The target was a bacterial peptidase C39 domain-containing protein.

Target sequence: MNVTYIHEPTDLQCGQAVLAMVLGLPVAQVAEDLQNDRETDLKEMKSYLRAHGAWVSDVRVQVTEKSSLPPVCMLSLETPRCWHWSLYCDGTFYDPEHGVLDDFPDSARRYYWEIRL

Starting antibody Fv, numbered sequentially along each chain: VH: QVQLQQSGPRLVRPSQTLSLTCAISGDLDDEPPLLFSWIRQSPSRGLEWLGRTDLEDPRRNDYAVSVKSRITVNPDTSRNQFTLQLNSVTPEDTALYYCARIRIFPGSVPHFLFNYWGQGTLVTVSS VL: QSALTQPASVSGSPGQSITISCTGTSSDVGGYEYVNWYQQHPDKAPKVLLYEVRRRFSGVSSRFSGSKSGNTASLTISGLQAEDQADYHCSSLTGDELAVFGGGTKLTVL

The two are predicted to dock like this:
């Protein structure tokens, strides 16, 4: 899966940016489809992915090591600023706030849900 | 959906410890963190937040300044519940006590939205 | 921490619009976009109406709307109905990240 990086348009739209990167959609379209230009919750994230043909795992998995991540997953990260949506794909973190990274953004607790397209 | 069921004694004598339990049932939406609070209500002060607990990490508890020296909130993940203990009570602690779940939205700075509430327990502190 | 100021009571007739104010300081209502509104019927627990100033919680009627100007947040109820008779509470994030509530407002529908 090739990811074109998308920076969150506002501090509140990390979720829309993740969905846009996974599905190859404009972030504005994601926000309009959700009728939500602010924070997203887990239900919105899962439902939107599934409505676009993605499989998303049901139950969160707590993780500490990059090597334990599945090939594609969305992440919920306890960062210093907020709980934060992020994307992992094939060794690379596409973080809507912090950019393209080789390792987790600075975060204490980390959870993921696997995604399969 | 989540349901919160409260239990505990309704009469407590001055200087004793008020203890209440909140049992959690139903389907938590699996979105971290799992945060819960105690809130009380009296005619003179209205609603008053007392403290919060992280069900999965009690080291992240936080308490209102007004009660911080007397309060403990203890999560019990194995029983899917949490407790309030308020020491050295006086008649000013007479109130309707609620437990509540806190909802947090990723992307926001920390804030408190109390989206599920228990049924309430009226506790009278009197001799 | 400081209590938020709400009117003790307001009243309106069916079909009217009413507004309930919630006034704080620059360290709470004025400083953050995290004002919530709760409705409480007699002998019931509070329930969420609005969060983040104006966002309606799932299942809440569009008759409920919220706004904020300076240190004052407002809940507006349009098309007032008998079942809207209840107590209404605001809350806000504070500068020390604790939550504070207003004193509550009793709405009477005449």
């Amino acid at each position: 899966m090739n990811v074109t990086y998308i920076h969150e348009p506002t501090d509140l739209q990390c979720g829309q940016a993740v969905l846009a990167m996974v599905l190859g959609l404009p972030v504005a379209q994601v926000a309009e489809d959700l009728q939500n230009d602010r924070e997203t919750d887990l239900k919105e994230m899962k439902s939107y992915l599934r409505a676009h043909g993605a499989w998303v795992s049901d139950v969160r998995v707590q993780v500490t090591e990059k090597s334990s991540l599945p090939p594609v997953c969305m992440l919920s990260l306890e960062t210093p600023r907020c709980w934060h949506w992020s994307l992992y794909c094939d060794g690379t973190f596409y973080d809507p706030e912090h950019g393209v990274l080789d390792d987790f953004p600075d975060s204490a607790r980390r959870y993921y849900w696997e995604i399969r397209l | 959906q989540v349901q919160l069921q409260q239990s505990g004694p309704r009469l407590v004598r001055p200087s004793q410890t008020l203890s209440l339990t909140c049992a959690i049932s139903g389907d938590l939406d699996d979105e971290p963190p799992l945060l819960f609070s105690w809130i009380r209500q009296s005619p003179s002060r209205g609603l008053e937040w007392l403290g919060r607990t992280d069900l999965e990490d009690p080291r992240r508890n936080d308490y209102a300044v007004s009660v911080k020296s007397r309060i403990t909130v203890n999560p019990d993940t194995s029983r899917n519940q949490f407790t309030l203990q308020l020491n050295s009570v006086t008649p000013e602690d007479t109130a309707l006590y609620y437990c509540a779940r806190i909802r947090i939205f990723p992307g926001s700075v920390p804030h408190f939205l109390f989206n599920y509430w228990g049924q309430g327990t009226l506790v009278t502190v009197s001799s | 921490q400081s209590a938020l100021t709400q009117p003790a009571s307001v009243s309106g007739s069916p079909g009217q619009s009413i507004t309930i104010s919630c006034t704080g300081t620059s360290s709470d209502v004025g400083g953050y976009e995290y004002v919530n509104w709760y409705q409480q019927h007699p002998d019931k627990a509070p329930k969420v109406l609005l969060y983040e100033v104006r966002r309606r919680f799932s299942g809440v009627s569009s008759r409920f709307s919220g706004s904020k100007s300076g240190n004052t947040a407002s809940l507006t109820i349009s098309g007032l109905q008998a079942e809207d008779q209840a107590d209404y509470h605001c809350s806000s994030l504070t500068g020390d990240e604790l939550a504070v509530f207003g004193g509550g407002t009793k709405l009477t529908v005449l």

All structures here were computed, so every effect on binding is a prediction, not a measurement.

## Variant 1: VL R54N

VL R54N, in CDR-L2, was predicted to favor binding. The arginine had made no lasting contact, whereas the asparagine hydrogen-bonded to target R38. A neutral, polar side chain probably suited that positively charged neighbor better. This variant became the incumbent, the best design so far and the base for further changes.

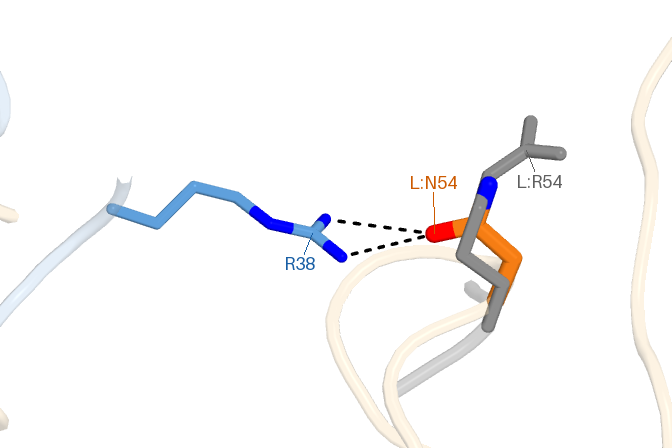
VL R54N beside target R38, with the old side chain gray, the new one orange and the target blue. The close-ups each come from a single predicted structure, whose polar contacts are dashed; the text counts only contacts that most of the models share.

## Variant 2: VH D30Y+V109D

With VH D30Y+V109D set against the incumbent, the predicted advantage went to the incumbent. In CDR-H1, VH D30 had rested on target V59 and hydrogen-bonded to the backbone of target R60; tyrosine kept neither contact. VH position 109 only grazed the target either way, so the lost aspartate seemed the likelier cause, though it was not isolated.

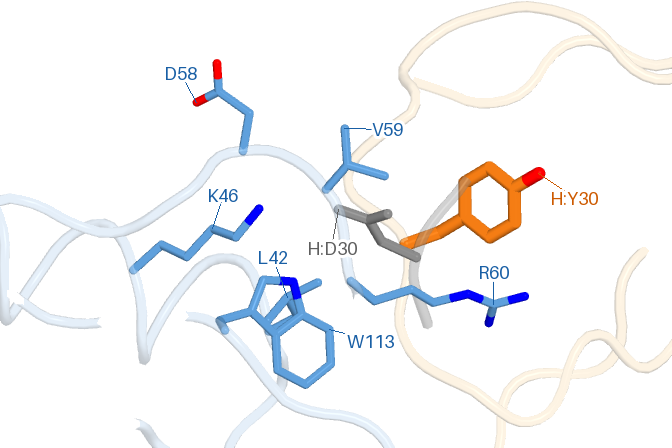
VH D30Y near target L42, V59 and R60.

## Variant 3: VH E56Y+P106F

The computed outcome of VH E56Y+P106F was a loss of binding. In CDR-H3, phenylalanine kept the proline's packing on target H84 and W85, added S76 and W83, and bonded backbone to backbone with target T40. In CDR-H2, however, tyrosine gave up the salt bridge to target R60, which may have outweighed those gains.

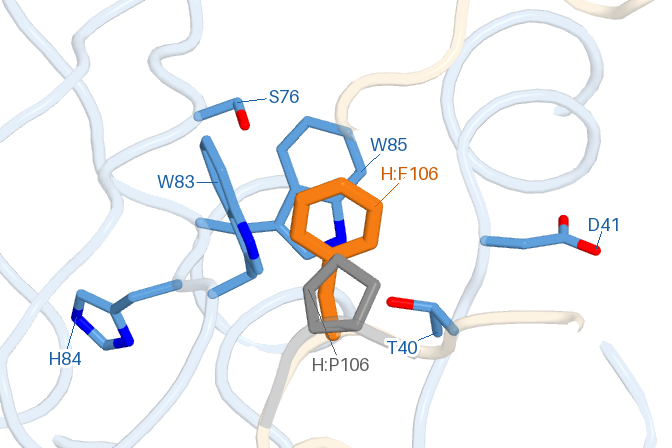
VH P106F among target T40, S76, W83, H84 and W85.

## Variant 4: VH R60F+P106M

Given VH R60F+P106M, the antibody was expected to bind worse. VH R60, in CDR-H2, had formed a salt bridge with target E78, which phenylalanine could not replace. Methionine traded the proline's packing on target H84 for W83. Either change could have been responsible.

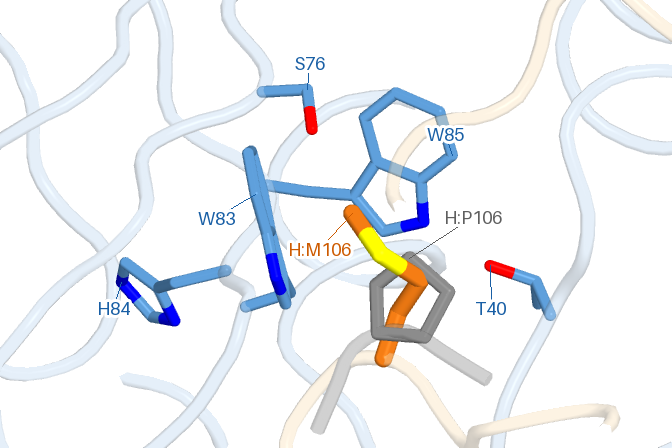
VH P106M facing target W83, H84 and W85.

## Variant 5: VL Y34I+R55L

By the prediction, VL Y34I+R55L left the antibody binding less tightly. VL R55, in CDR-L2, had hydrogen-bonded to target N36 and engaged both the backbone and charge of target E39. Leucine, with no polar group, kept only the packing on target R38. In CDR-L1, isoleucine lost the tyrosine's faint contacts with target L12 and E39.

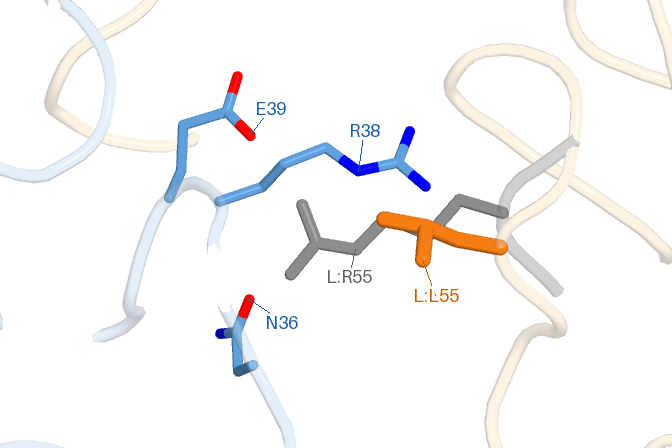
VL R55L beside target N36, R38 and E39.

## Variant 6: VH G107M

VH G107M, within CDR-H3, disfavored binding in the model. The glycine backbone had hydrogen-bonded to target R81 and W83. Methionine kept the W83 bond and leaned on target L12, but lost the R81 bond. Having no side chain probably let glycine place the loop to make both.

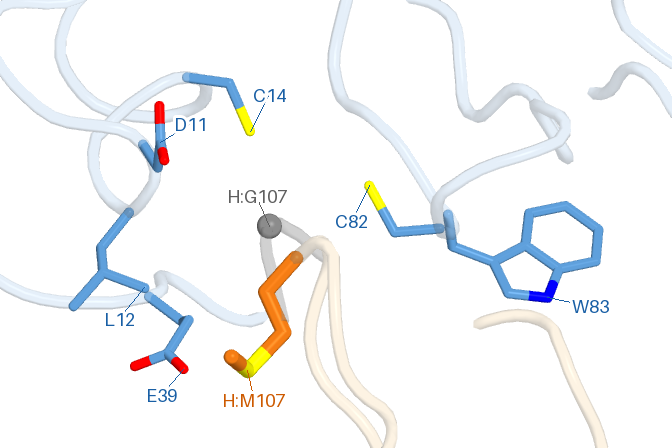
VH G107M near target L12, C82 and W83.

## Variant 7: VH P106H

VH P106H held the predicted advantage over the incumbent and replaced it. Proline had lain against target H84 and W85. Histidine extended that packing to target S76 and W83, made a backbone bond with target T40, and hydrogen-bonded to S76. A ring with polar nitrogens plausibly suited a site combining aromatic residues with a serine hydroxyl.

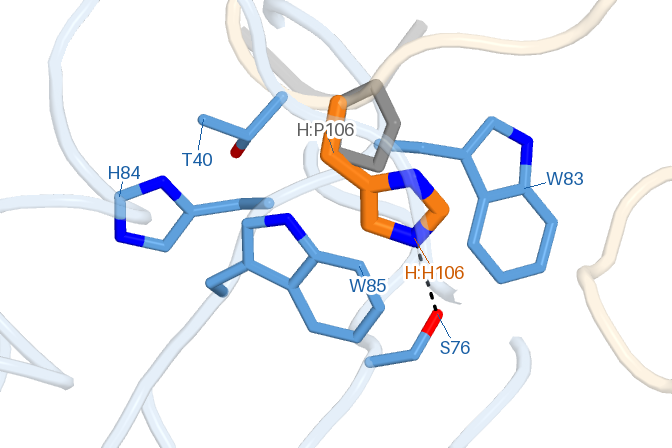
VH P106H among target T40, S76, W83, H84 and W85.

## Variant 8: VH D54W + VL E52Y

The modelled result of VH D54W + VL E52Y was a large loss of binding. Two salt bridges disappeared, from VH D54 in CDR-H2 to target R109 and from VL E52 in CDR-L2 to target R38. Tryptophan hardly reached the target. Tyrosine lay against target R38 and E39, but R38 lost its hydrogen bonds with VL positions 52 and 54.

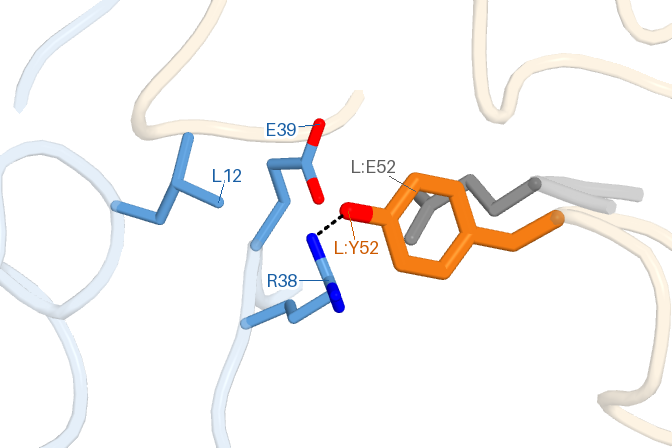
VL E52Y beside target L12, R38 and E39.

## Variant 9: VH H106F + VL R55G

With VH H106F + VL R55G, the antibody was expected to bind far worse. Phenylalanine preserved the histidine's packing but lacked its bonds to target S76 and T40. Glycine surrendered the arginine's bond to target N36 and most of its contact with target R38. Both sites may have contributed.

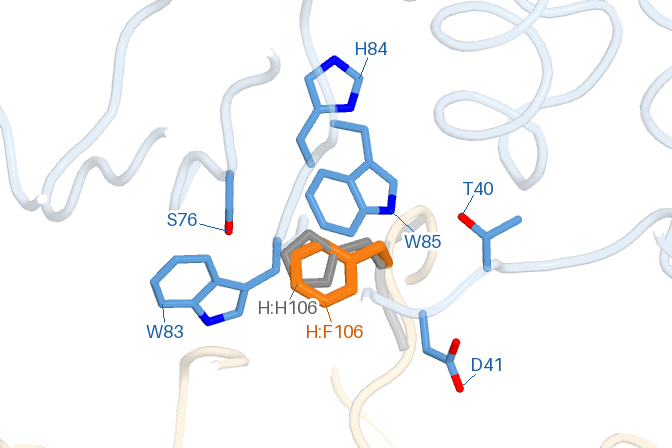
VH H106F with target T40, S76, W83 and W85.

## Variant 10: VH P32N+H106F

VH P32N+H106F left predicted binding much weaker. In CDR-H1, asparagine kept the proline's packing on target Y111 and W113 and added hydrogen bonds to target R60 and S76, but lost target W83. Phenylalanine retained the backbone bond to target T40 this time, yet again could not hydrogen-bond to S76.

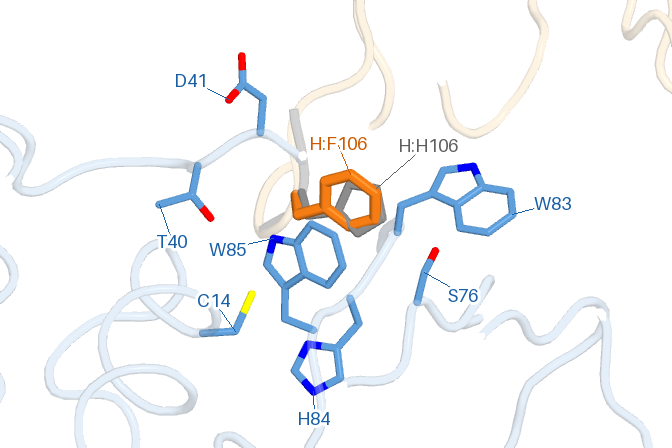
VH H106F amid target T40, S76, W83, H84 and W85.

## Variant 11: VH D30L + VL R55Q

VH D30L + VL R55Q was computed to disfavor binding. Leucine lost the aspartate's bond to the target R60 backbone and its packing nearby, although VH D29 took over some of that role. Glutamine stayed against target R38 but missed N36, and VL E52 and N54 lost their hydrogen bonds to R38.

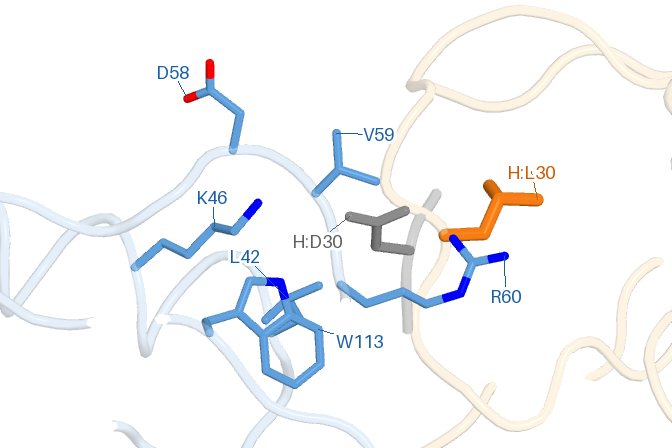
VH D30L near target V59, R60 and W113.

## Variant 12: VH G107L

Between VH G107L and the incumbent, the prediction strongly favored the incumbent. Leucine pressed against target C82 but lost both of glycine's backbone bonds, to target R81 and W83. Together with the methionine result, this suggested that bulk here disturbed the backbone pairing.

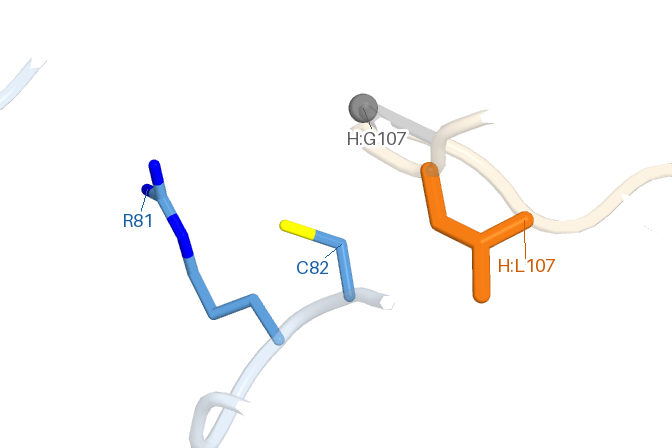
VH G107L by target R81 and C82, with the old binder overlaid on the new pose.

## Variant 13: VH E31F+P33L

The predicted outcome of VH E31F+P33L, both in CDR-H1, was weaker binding. Glutamate had packed against target D41 and L42 and bonded to the L42 backbone; phenylalanine merely brushed the surface. Leucine kept the proline's contact with target W83 and added Y111, but neighboring VH P32 came off W83.

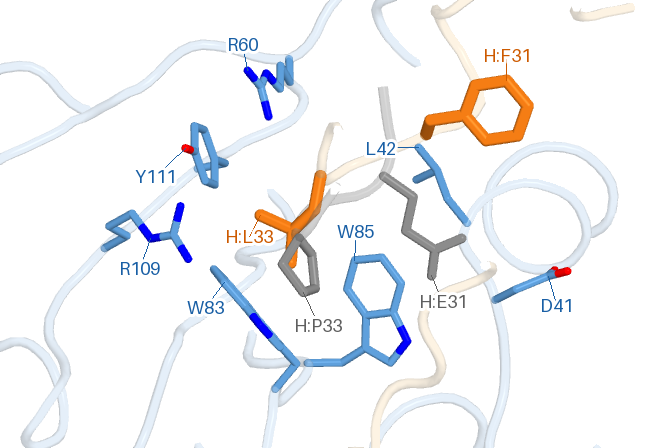
VH E31F+P33L with target D41, L42, W83 and Y111.

## Variant 14: VH N115D + VL F57A

Given VH N115D + VL F57A, the antibody was expected to bind better, and it became the incumbent. Neither position, in CDR-H3 and CDR-L2 respectively, held a steady target contact before or after. Elsewhere, VH D30 gained a salt bridge to target R60, and VH H111 settled against target E39. The effect may have been indirect; the contacts did not reveal which change mattered.

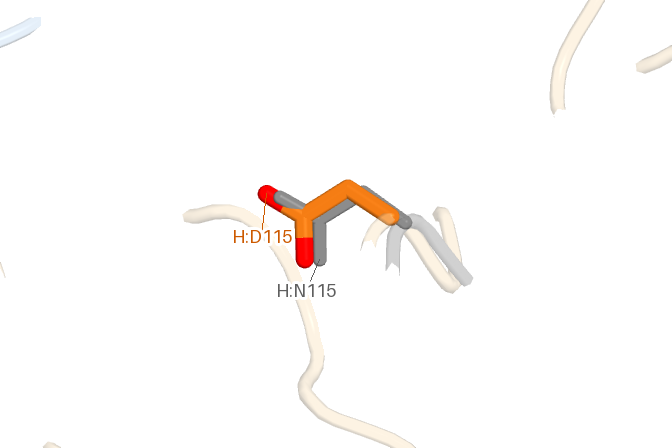
VH N115D, with no target residue near enough to draw.

## Variant 15: VH D54S

In the model, VH D54S left the antibody binding less tightly. Serine, short and uncharged, could not keep the aspartate's salt bridge to target R109. VH E56 formed its own bridge to that arginine, apparently without making up the difference.

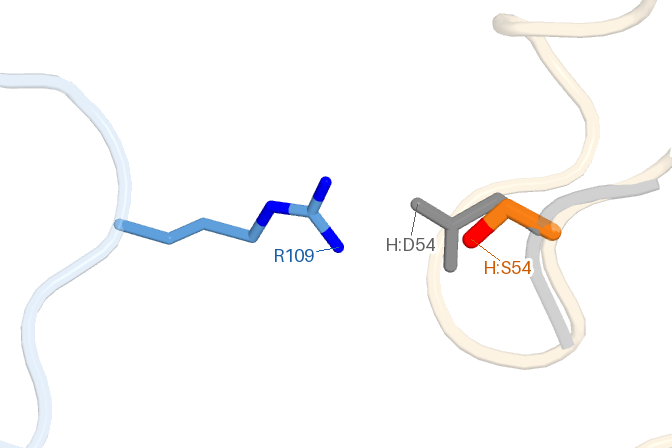
VH D54S opposite target R109.

## Variant 16: VH D54L

VH D54L was predicted to disfavor binding strongly. Leucine also broke the bridge to target R109, and although VH D57 picked up that arginine, VH D30 lost its hold on target R60. A larger, nonpolar group beside a charge, plus that wider disturbance, may explain why leucine fared worse than serine.

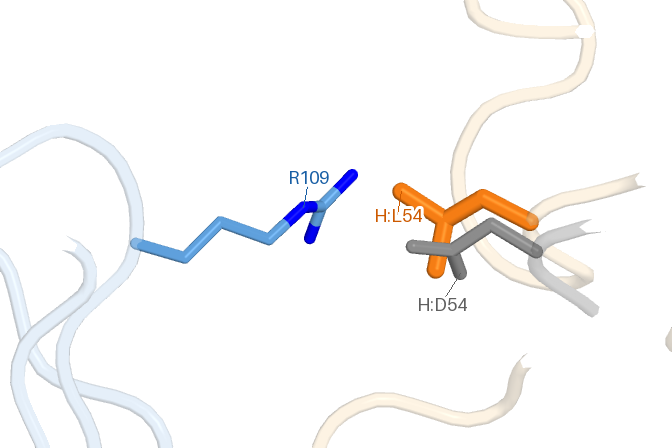
VH D54L opposite target R109.

## Variant 17: VH R103S

VH R103S against the incumbent was roughly a tie in predicted binding, and the incumbent stayed. This CDR-H3 change removed a salt bridge to target D41, while VH F105 gained packing on that aspartate. Either the bridge was worth little or the packing compensated.

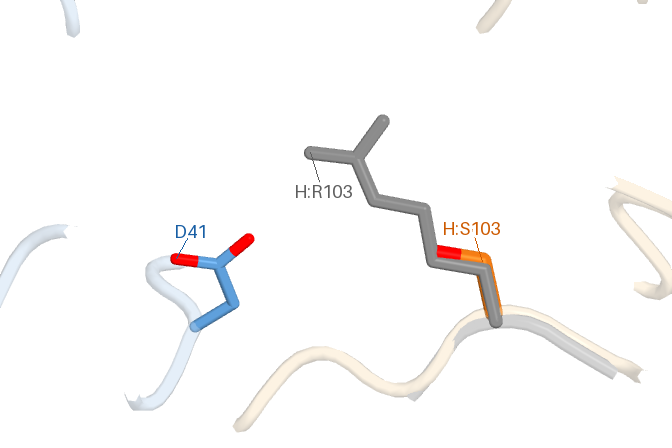
VH R103S opposite target D41.

## The design and its lessons

The best design was variant 14, carrying VH P106H+N115D and VL R54N+F57A. It was predicted to bind far better than the start, with a confidently modelled interface.

Final sequence: VH: QVQLQQSGPRLVRPSQTLSLTCAISGDLDDEPPLLFSWIRQSPSRGLEWLGRTDLEDPRRNDYAVSVKSRITVNPDTSRNQFTLQLNSVTPEDTALYYCARIRIFHGSVPHFLFDYWGQGTLVTVSS VL: QSALTQPASVSGSPGQSITISCTGTSSDVGGYEYVNWYQQHPDKAPKVLLYEVNRRASGVSSRFSGSKSGNTASLTISGLQAEDQADYHCSSLTGDELAVFGGGTKLTVL

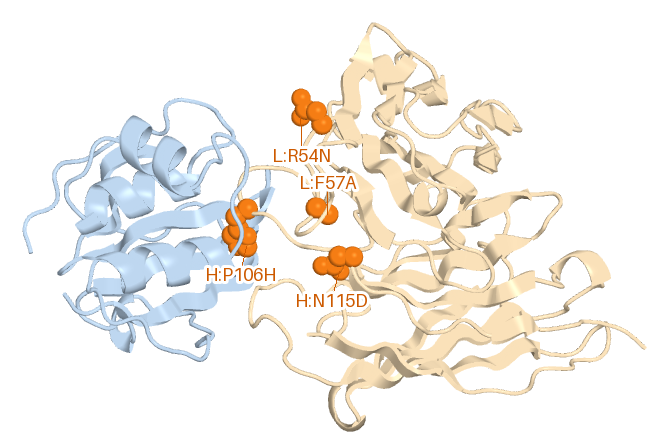
The final complex, with the target pale blue, the antibody pale orange and the changed side chains as orange spheres.

The predictions favored a CDR-H3 fitted closely to the target strand from W83 to W85. Histidine at VH 106 supplied packing and a hydrogen bond to target S76, while glycine at VH 107 allowed backbone pairing. Prolines at VH 32 and 33 covered the adjoining aromatic surface.

Around that center, the models preferred polar partners: aspartate at VH 54 for target R109, and asparagine at VL 54 for target R38. Paired changes, which were less conclusive, supported keeping acids at VH 30, 31 and 56 and VL 52, and arginines at VH 60 and VL 55. VH D115 and VL A57 helped as a pair without steady target contact, and VH R103 appeared dispensable.

The changes to avoid, by these predictions, were bulk at VH 107 and hydrophobic replacements for the charged contacts, even when the variant gained packing elsewhere.